# Substitutions in a minibinder against a MarR family regulator

The target was a MarR family winged helix-turn-helix transcriptional regulator from Paracoccaceae, possibly just one domain of the protein.

Target sequence: MRRPPKFNLNEFLPYRLTVAAERLSVDFSRNYAKTFGLTIAEWRVLVHLTQTGEISVRDVEKRVGLEKSKVSRAASRLETAGYLTKSVNMDDRRLVKLALTEKGWELMADLIPVAIAHQDRLLSRLGDKLEAFMTTLTLIEDEDI

Starting minibinder: SKLLYIKLALKEAIERLEQLEYELGGPDNVTPDDLEDIVEAVVKEFKEDPAAAPYFKDPDTFNAVFLALKDYHDNQ

Modelled complex:
């Protein structure tokens, strides 16, 4: 019976980065879970809409990086709460567009400063390692250039 | 009916929520993401029942259970 070679999963970069990103996401979520009652999926839908304006549901699902059904449900809850609207392209009903309402923009006007403050605290802890860290992230994201 | 299955799923979700609150030491330690995880687990079981499954293909059914559970939790 063949046995695999020794493998250290905790140092395997794809896994290590996934765990680190999840921990950062959960840590930040404490700033909006209790005060705003938002799930991580709801936060991600809202914040992407602040960056892109009106965008298709399909594109939001790709950008959020969560299971499609979780994102779809989050968008529907946000619509019901009045934070975003859905509109259907009359020429292609598969093209459902999302956009923030005035209420959605007001919510994000309250929440974005919290995100900025959280980010500032995180970056302060990195200190003089910040530039190298961001450069390394860019290298990883740019793939095999 | 759709309403019947929403009520049944909510009843099961409340039981799981109360157990989680006990394990975590109180309702304040439960997050909105925890509530969604509970509803996902409950809905997965209901989708195994052919009579219930068609109703739970609609995301509005899931969200009805979730929002009711969240309302129950938030008003404790």
């Amino acid at each position: 019976m063949r046995r695999p070679p020794k493998f250290n999963l905790n140092e395997f970069l794809p896994y290590r980065l996934t765990v680190a990103a999840e921990r950062l996401s959960v840590d930040f979520s404490r700033n909006y879970a209790k005060t705003f009652g938002l799930t991580i999926a709801e936060w991600r839908v809202l914040v992407h809409l602040t960056q892109t304006g009106e965008i298709s549901v399909r594109d939001v699902e790709k950008r959020v990086g969560l299971e499609k059904s979780k994102v779809s449900r989050a968008a529907s809850r946000l619509e019901t709460a009045g934070y975003l609207t859905k509109s259907v392209n009359m020429d292609d009903r598969r093209l459902v567009k999302l956009a923030l309402t005035e209420k959605g923009w007001e919510l994000m006007a309250d929440l974005i400063p919290v995100a900025i403050a959280h980010q500032d605290r995180l970056l302060s802890r990195l200190g003089d390692k910040l530039e190298a860290f961001m450069t390394t992230l860019t290298l990883i994201e740019d793939e095999d250039i | 009916s759709k309403l019947l299955y929403i009520k049944l799923a909510l009843k099961e979700a409340i039981e799981r929520l109360e157990q989680l609150e006990y394990e975590l030491g109180g309702p304040d330690n439960v997050t909105p993401d925890d509530l969604e995880d509970i509803v996902e687990a409950v809905v997965k079981e209901f989708k195994e029942d052919p009579a219930a499954a068609p109703y739970f293909k609609d995301p509005d059914t899931f969200n009805a259970v979730f929002l009711a559970l969240k309302d129950y939790h938030d008003n404790q």

All structures and effects on binding described here were computed, not measured.

## P32Q

The first mutant put glutamine in place of P32, a proline in the binder's second helix that rested against the target's A33, G37, L38 and T39. P32Q was predicted to be very harmful to binding. The mutant could not be placed reliably on the target. Proline's compact ring probably suited this stretch of loop better than a longer, flexible polar side chain did.

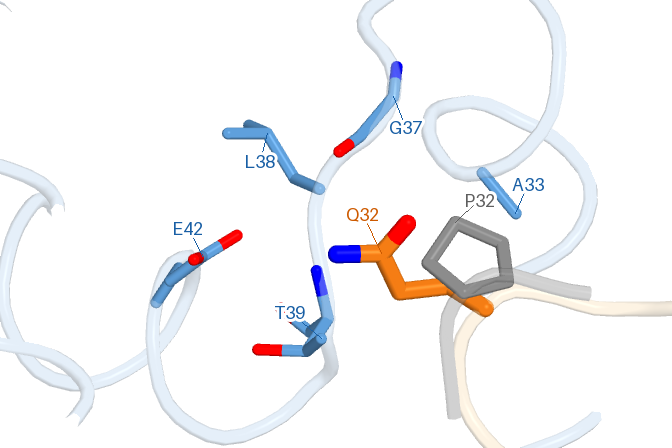
P32Q laid onto the earlier design's pose near target A33, G37, L38, T39 and E42, with the old side chain in gray, the new one in orange and the target's residues in blue. In every panel, a dashed line is a polar contact in that particular model; some don't hold up in repeat predictions, and the text doesn't count them.

## P32R

The same proline, nestled against the target's loop, was next replaced with arginine. The predicted affinity came back far below that of the starting design, still the current lead. Again, no dependable binding mode emerged. Since a neutral and a charged replacement fared alike, the likelier problem was their length or the loss of the rigid ring.

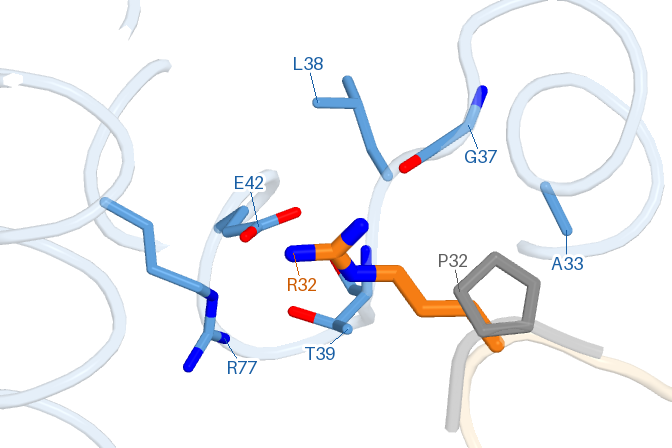
P32R laid onto the earlier design's pose, with target A33, G37, L38, T39, E42 and R77.

## D74E

D74, near the end of the binder's fourth helix, had no lasting contact with the target. With glutamate there, the binder was expected to track the current lead closely. E74 also stayed clear of the target. The binder's K70 gained a hydrogen bond to the backbone of target G37, but this brought no evident benefit, and the substitution was not kept.

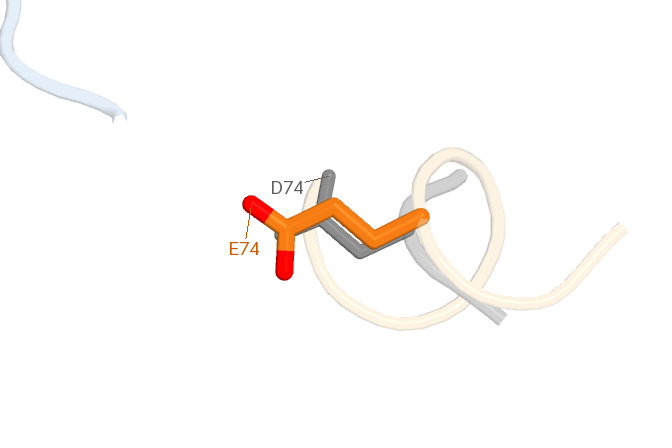
D74E, with no target residue close enough to be drawn.

## N63P

In the fourth helix, the binder's N63 hydrogen-bonded to the backbone of target R73 and to R77, which it also leaned against. Carrying N63P, the design was predicted to be a much weaker binder than the current lead. Its position on the target became uncertain. Proline cannot reproduce asparagine's hydrogen bonds and tends to distort a helix, so either effect could have been responsible.

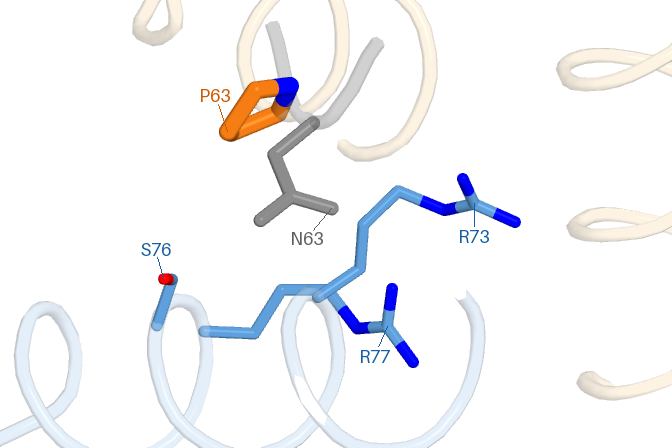
N63P beside target R73, S76 and R77.

## E40W

The binder's E40, in the second helix, formed salt bridges with target K70 and R73, while also lying near the like-charged E67 of the target. Against the current lead, E40W sharply lowered the modelled affinity. No convincing arrangement of the complex was found. Tryptophan removed any repulsion from E67, but giving up the salt bridges for a bulky neutral ring apparently cost much more.

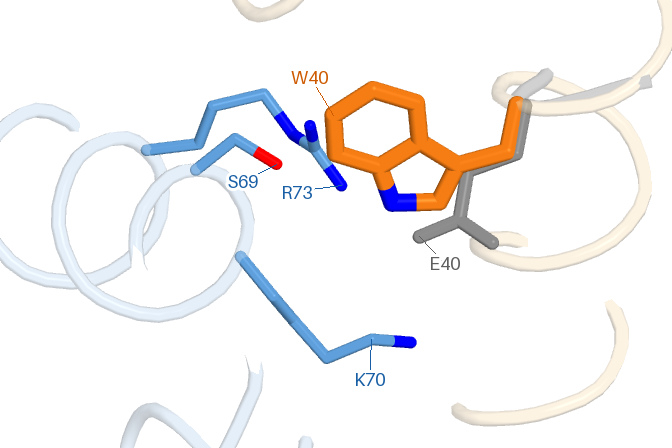
E40W laid onto the earlier design's pose, with target S69, K70 and R73.

## E40K

This mutant reversed the charge of the same glutamate, the partner of target K70 and R73. The computed effect on binding was severely damaging, and the binder again lacked a trustworthy placement. Lysine might in principle have paired with the target's E67, but it would also have faced positively charged neighbors. Together with E40W, this suggested that the position needed its negative charge.

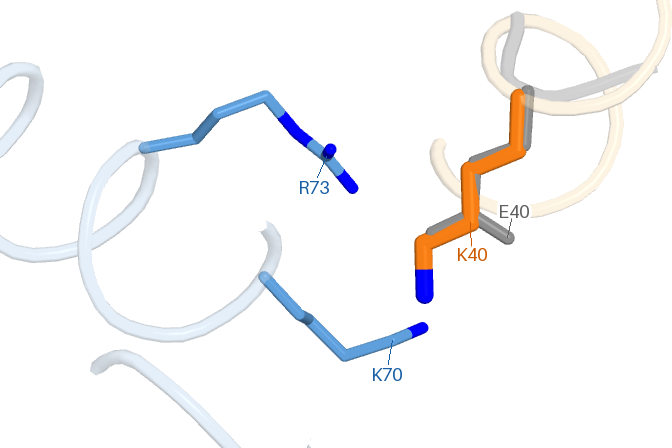
E40K laid onto the earlier design's pose, with target K70 and R73.

## K70E

The binder has a K70 of its own, in the fourth helix, and it lay against target G37. Changing it to glutamate sent predicted affinity steeply down. E70 only grazed G37. Lysine's long side chain may have been needed to reach the loop, or its charge may have mattered, although such a small change in contacts did not fully explain so large a drop.

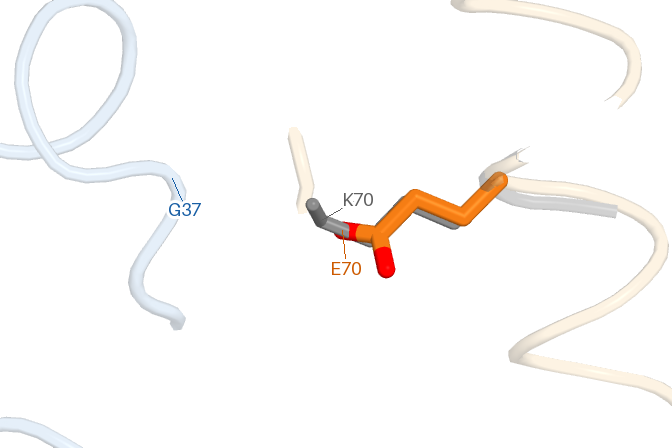
The binder's K70E substitution next to target G37.

## E36R

E36, in the binder's second helix, made salt bridges with target R73 and R77. With arginine in its place, the binder was expected to fall far short of the current lead. The mutant had no well-defined position on the target. The substitution set a positive charge against the very arginines that glutamate had paired with, most likely turning attraction into repulsion.

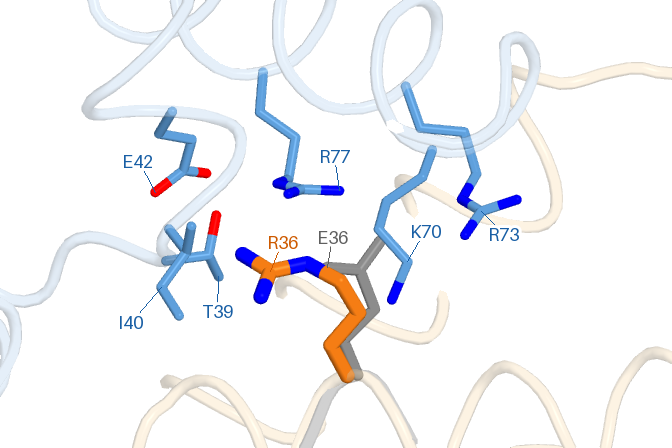
E36R laid onto the earlier design's pose, with target T39, I40, E42, K70, R73 and R77.

## D33G

The binder's D33, also in the second helix, sat against target T39 and I40 and hydrogen-bonded to the backbone of I40. The D33G mutant was predicted to bind far more weakly than the current lead. It could not be docked with any certainty. Glycine has no side chain to offer the target's backbone, and its flexibility may also have loosened the binder's helix.

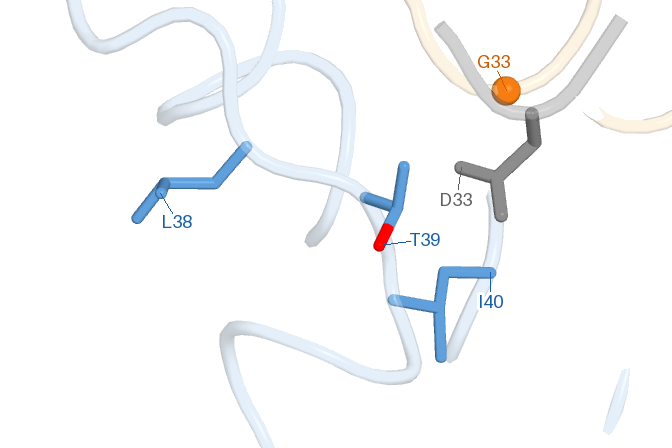
D33G beside target L38, T39 and I40.

## L3E

L3, in the binder's first helix, made no persistent contact with the target. Relative to the current lead, replacing it with glutamate raised the predicted affinity. E3 did not engage the target either, so the contacts did not explain the gain. Extra negative charge might have complemented the target's basic surface from a distance, or favored the start of the helix, but both ideas are speculative. The L3E design became the current lead.

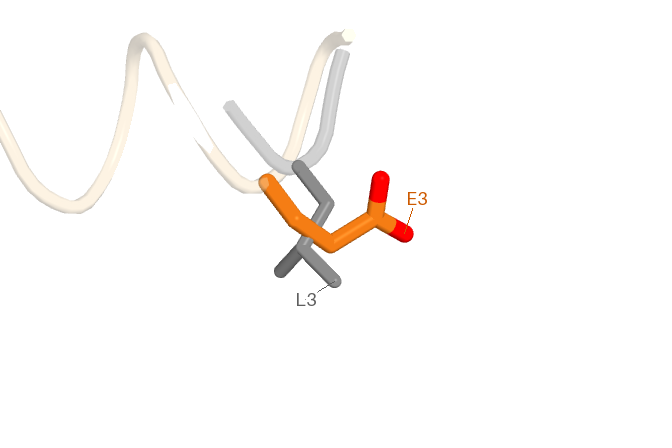
L3E, with no target residue near enough to be shown.

## F62W

F62, in the binder's fourth helix, lay against target R73. Enlarging it to tryptophan was harmful to predicted binding. W62 still touched R73, but the salt bridges from binder E36 to target R73 and from binder E40 to target K70 were lost, while E36 picked up a close contact with that lysine. The larger ring probably disturbed the neighboring charge network even as it preserved its own contact.

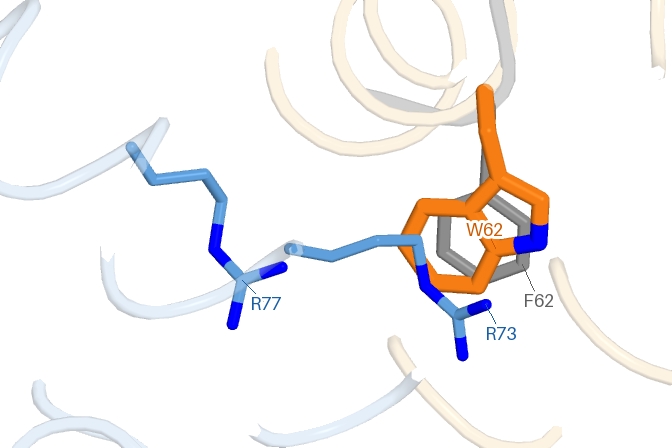
F62W with target R73 and R77.

## P59D

P59, also in the binder's fourth helix, only brushed target R73. With aspartate there, the predicted affinity went up. D59 hydrogen-bonded to target S72 and fitted against both S72 and R73. A short acidic side chain plausibly suited this spot because it could accept a hydrogen bond from serine beside a positively charged arginine, something proline's side chain could not do. The substitution was kept, making L3E/P59D the current lead.

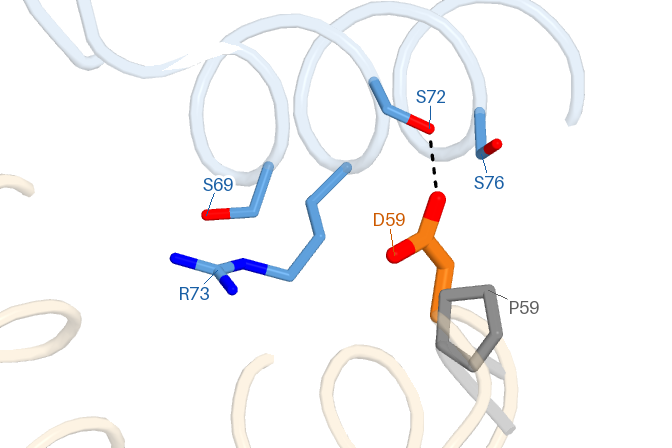
P59D with target S69, S72, R73 and S76.

## P54E

P54 sat in the binder's third helix, with no regular contact with the target. With P54E included, the binder was expected to perform about as well as the current lead. E54 found no partner on the target, and it was not carried forward. Adding negative charge away from the interface was evidently not a general route to better predictions.

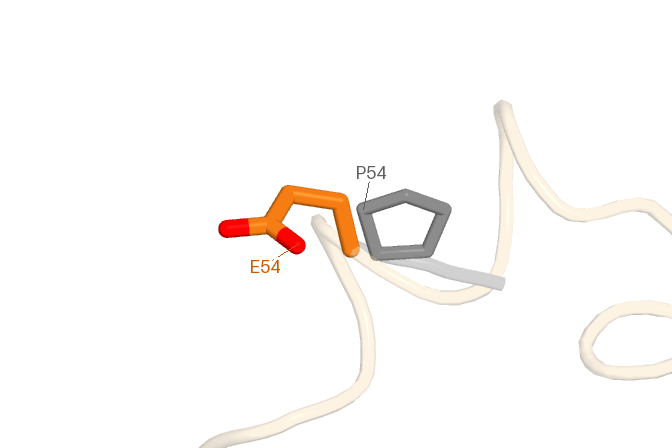
P54E, with no target residue within drawing range.

## F66M

The binder's F66, in the fourth helix, rested on target R77. Carrying methionine instead, the design was predicted to be a weaker binder than the current lead. M66 still reached R77, and the binder's K70 gained a hydrogen bond to the backbone of target G37. A flat aromatic ring may simply have made a better surface for arginine than a flexible chain, a difference the added bond did not offset.

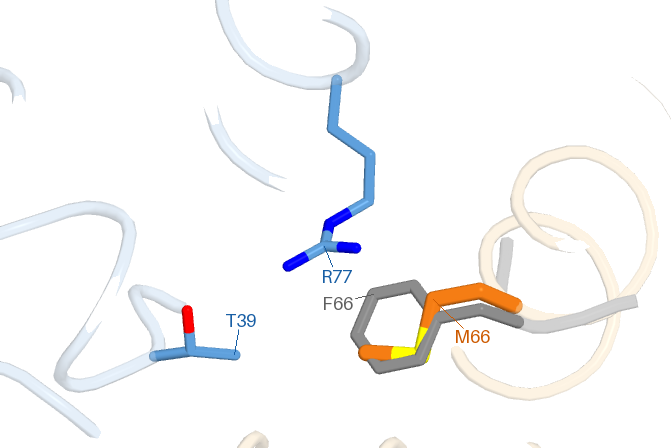
F66M with target T39 and R77.

## E36N

In the current lead, the binder's E36 formed salt bridges with target K70, R73 and R77. From that baseline, swapping it for asparagine greatly reduced the computed affinity.

N36 made only glancing contact with target K70 and R77, and the binder's E40 lost its salt bridges too. Binder D59 gained a salt bridge to R73 but no longer sat snugly against S72. The binder's F66 met target T39, and its K47 ended up near the like-charged R73. Since even a neutral replacement did so poorly, E36 probably held the wider charge network together.

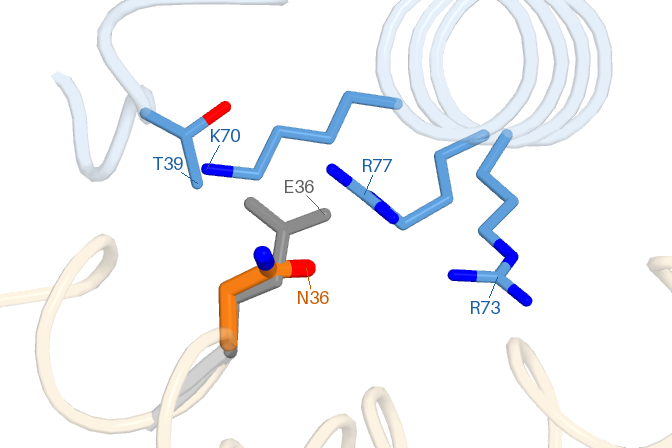
E36N with target T39, K70, R73 and R77.

## L4F

L4, in the binder's first helix, had no sustained contact with the target. Phenylalanine here was predicted to be inconsequential for binding. F4 likewise stayed off the interface, and although binder N63 no longer pressed against target R73, that seemed to matter little. The current lead was retained.

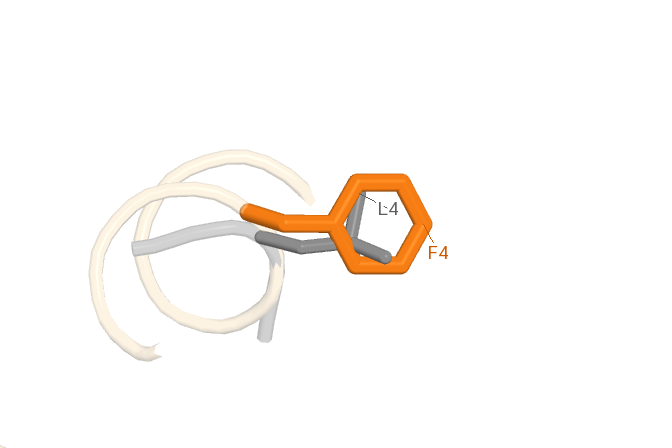
L4F, with no target residue close enough to appear.

## E40W on the L3E/P59D background

Tryptophan was tried again at binder position 40, where the current lead's glutamate paired with target K70 and R73. Predicted affinity dropped heavily.

This time the contacts could be read, and W40 scarcely reached R73. Binder E36 lost its salt bridge to target K70, though it lay against that residue, and the binder's own K70 gained a hydrogen bond to the backbone of target G37. As before, the missing negative charge was the likeliest cause.

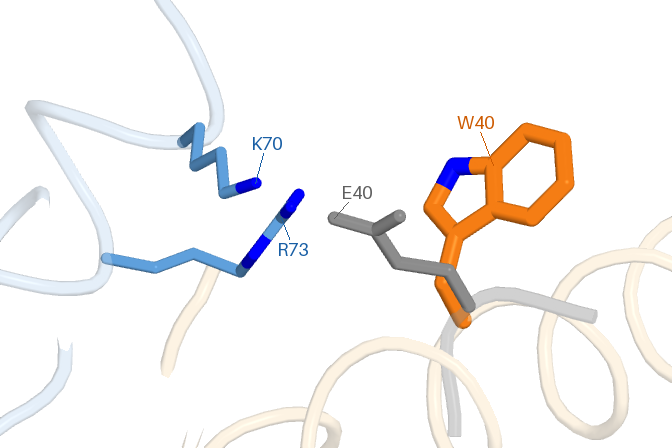
E40W in the L3E/P59D design, with target K70 and R73.

## Y55F

Y55, in the binder's third helix, did not touch the target consistently. Without its hydroxyl group, the binder was expected to stay roughly level with the current lead. F55 made no stable contact either, which fitted a position with little role in recognition. The substitution was not adopted.

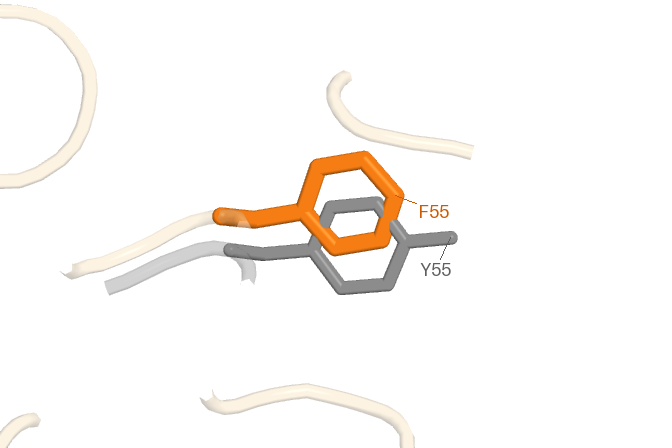
Y55F, with no target residue nearby to draw.

## The final design

The best design overall was L3E/P59D, which was predicted to bind better than the starting minibinder and had a confidently modelled interface.

Final sequence: SKELYIKLALKEAIERLEQLEYELGGPDNVTPDDLEDIVEAVVKEFKEDPAAAPYFKDDDTFNAVFLALKDYHDNQ

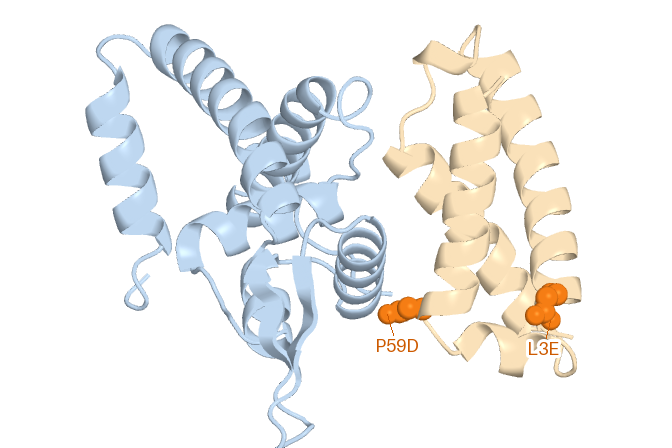
The whole final complex, with the target in pale blue, the binder in pale orange and the L3E and P59D side chains as orange spheres.

## What the predictions favor for this target

The predictions favor acidic side chains facing the target's helical patch of K70, R73 and R77, supplied here by binder E36 and E40. They also favor aspartate at binder position 59, where it can hydrogen-bond to target S72. Around the target's arginines, the preferred binder residues are phenylalanine at 62 and 66 and a hydrogen-bonding asparagine at 63. Binder L67 also contacts R77, but it was never varied.

Along the target's A33 to I40 stretch, the predictions favor a compact proline at binder position 32, an aspartate at 33 that can bond to the I40 backbone, and a lysine at 70 to reach G37. Away from the interface, glutamate at binder position 3 is favored for unclear reasons, while the changes tried at 4, 54, 55 and 74 made little predicted difference.

The substitutions to avoid, according to the modelling, are those that neutralize or reverse binder E36 or E40, put long polar side chains at 32, or introduce glycine at 33, proline at 63 or glutamate at 70. Tryptophan at 62 and methionine at 66 carry smaller predicted costs, even though both still touch their target arginine.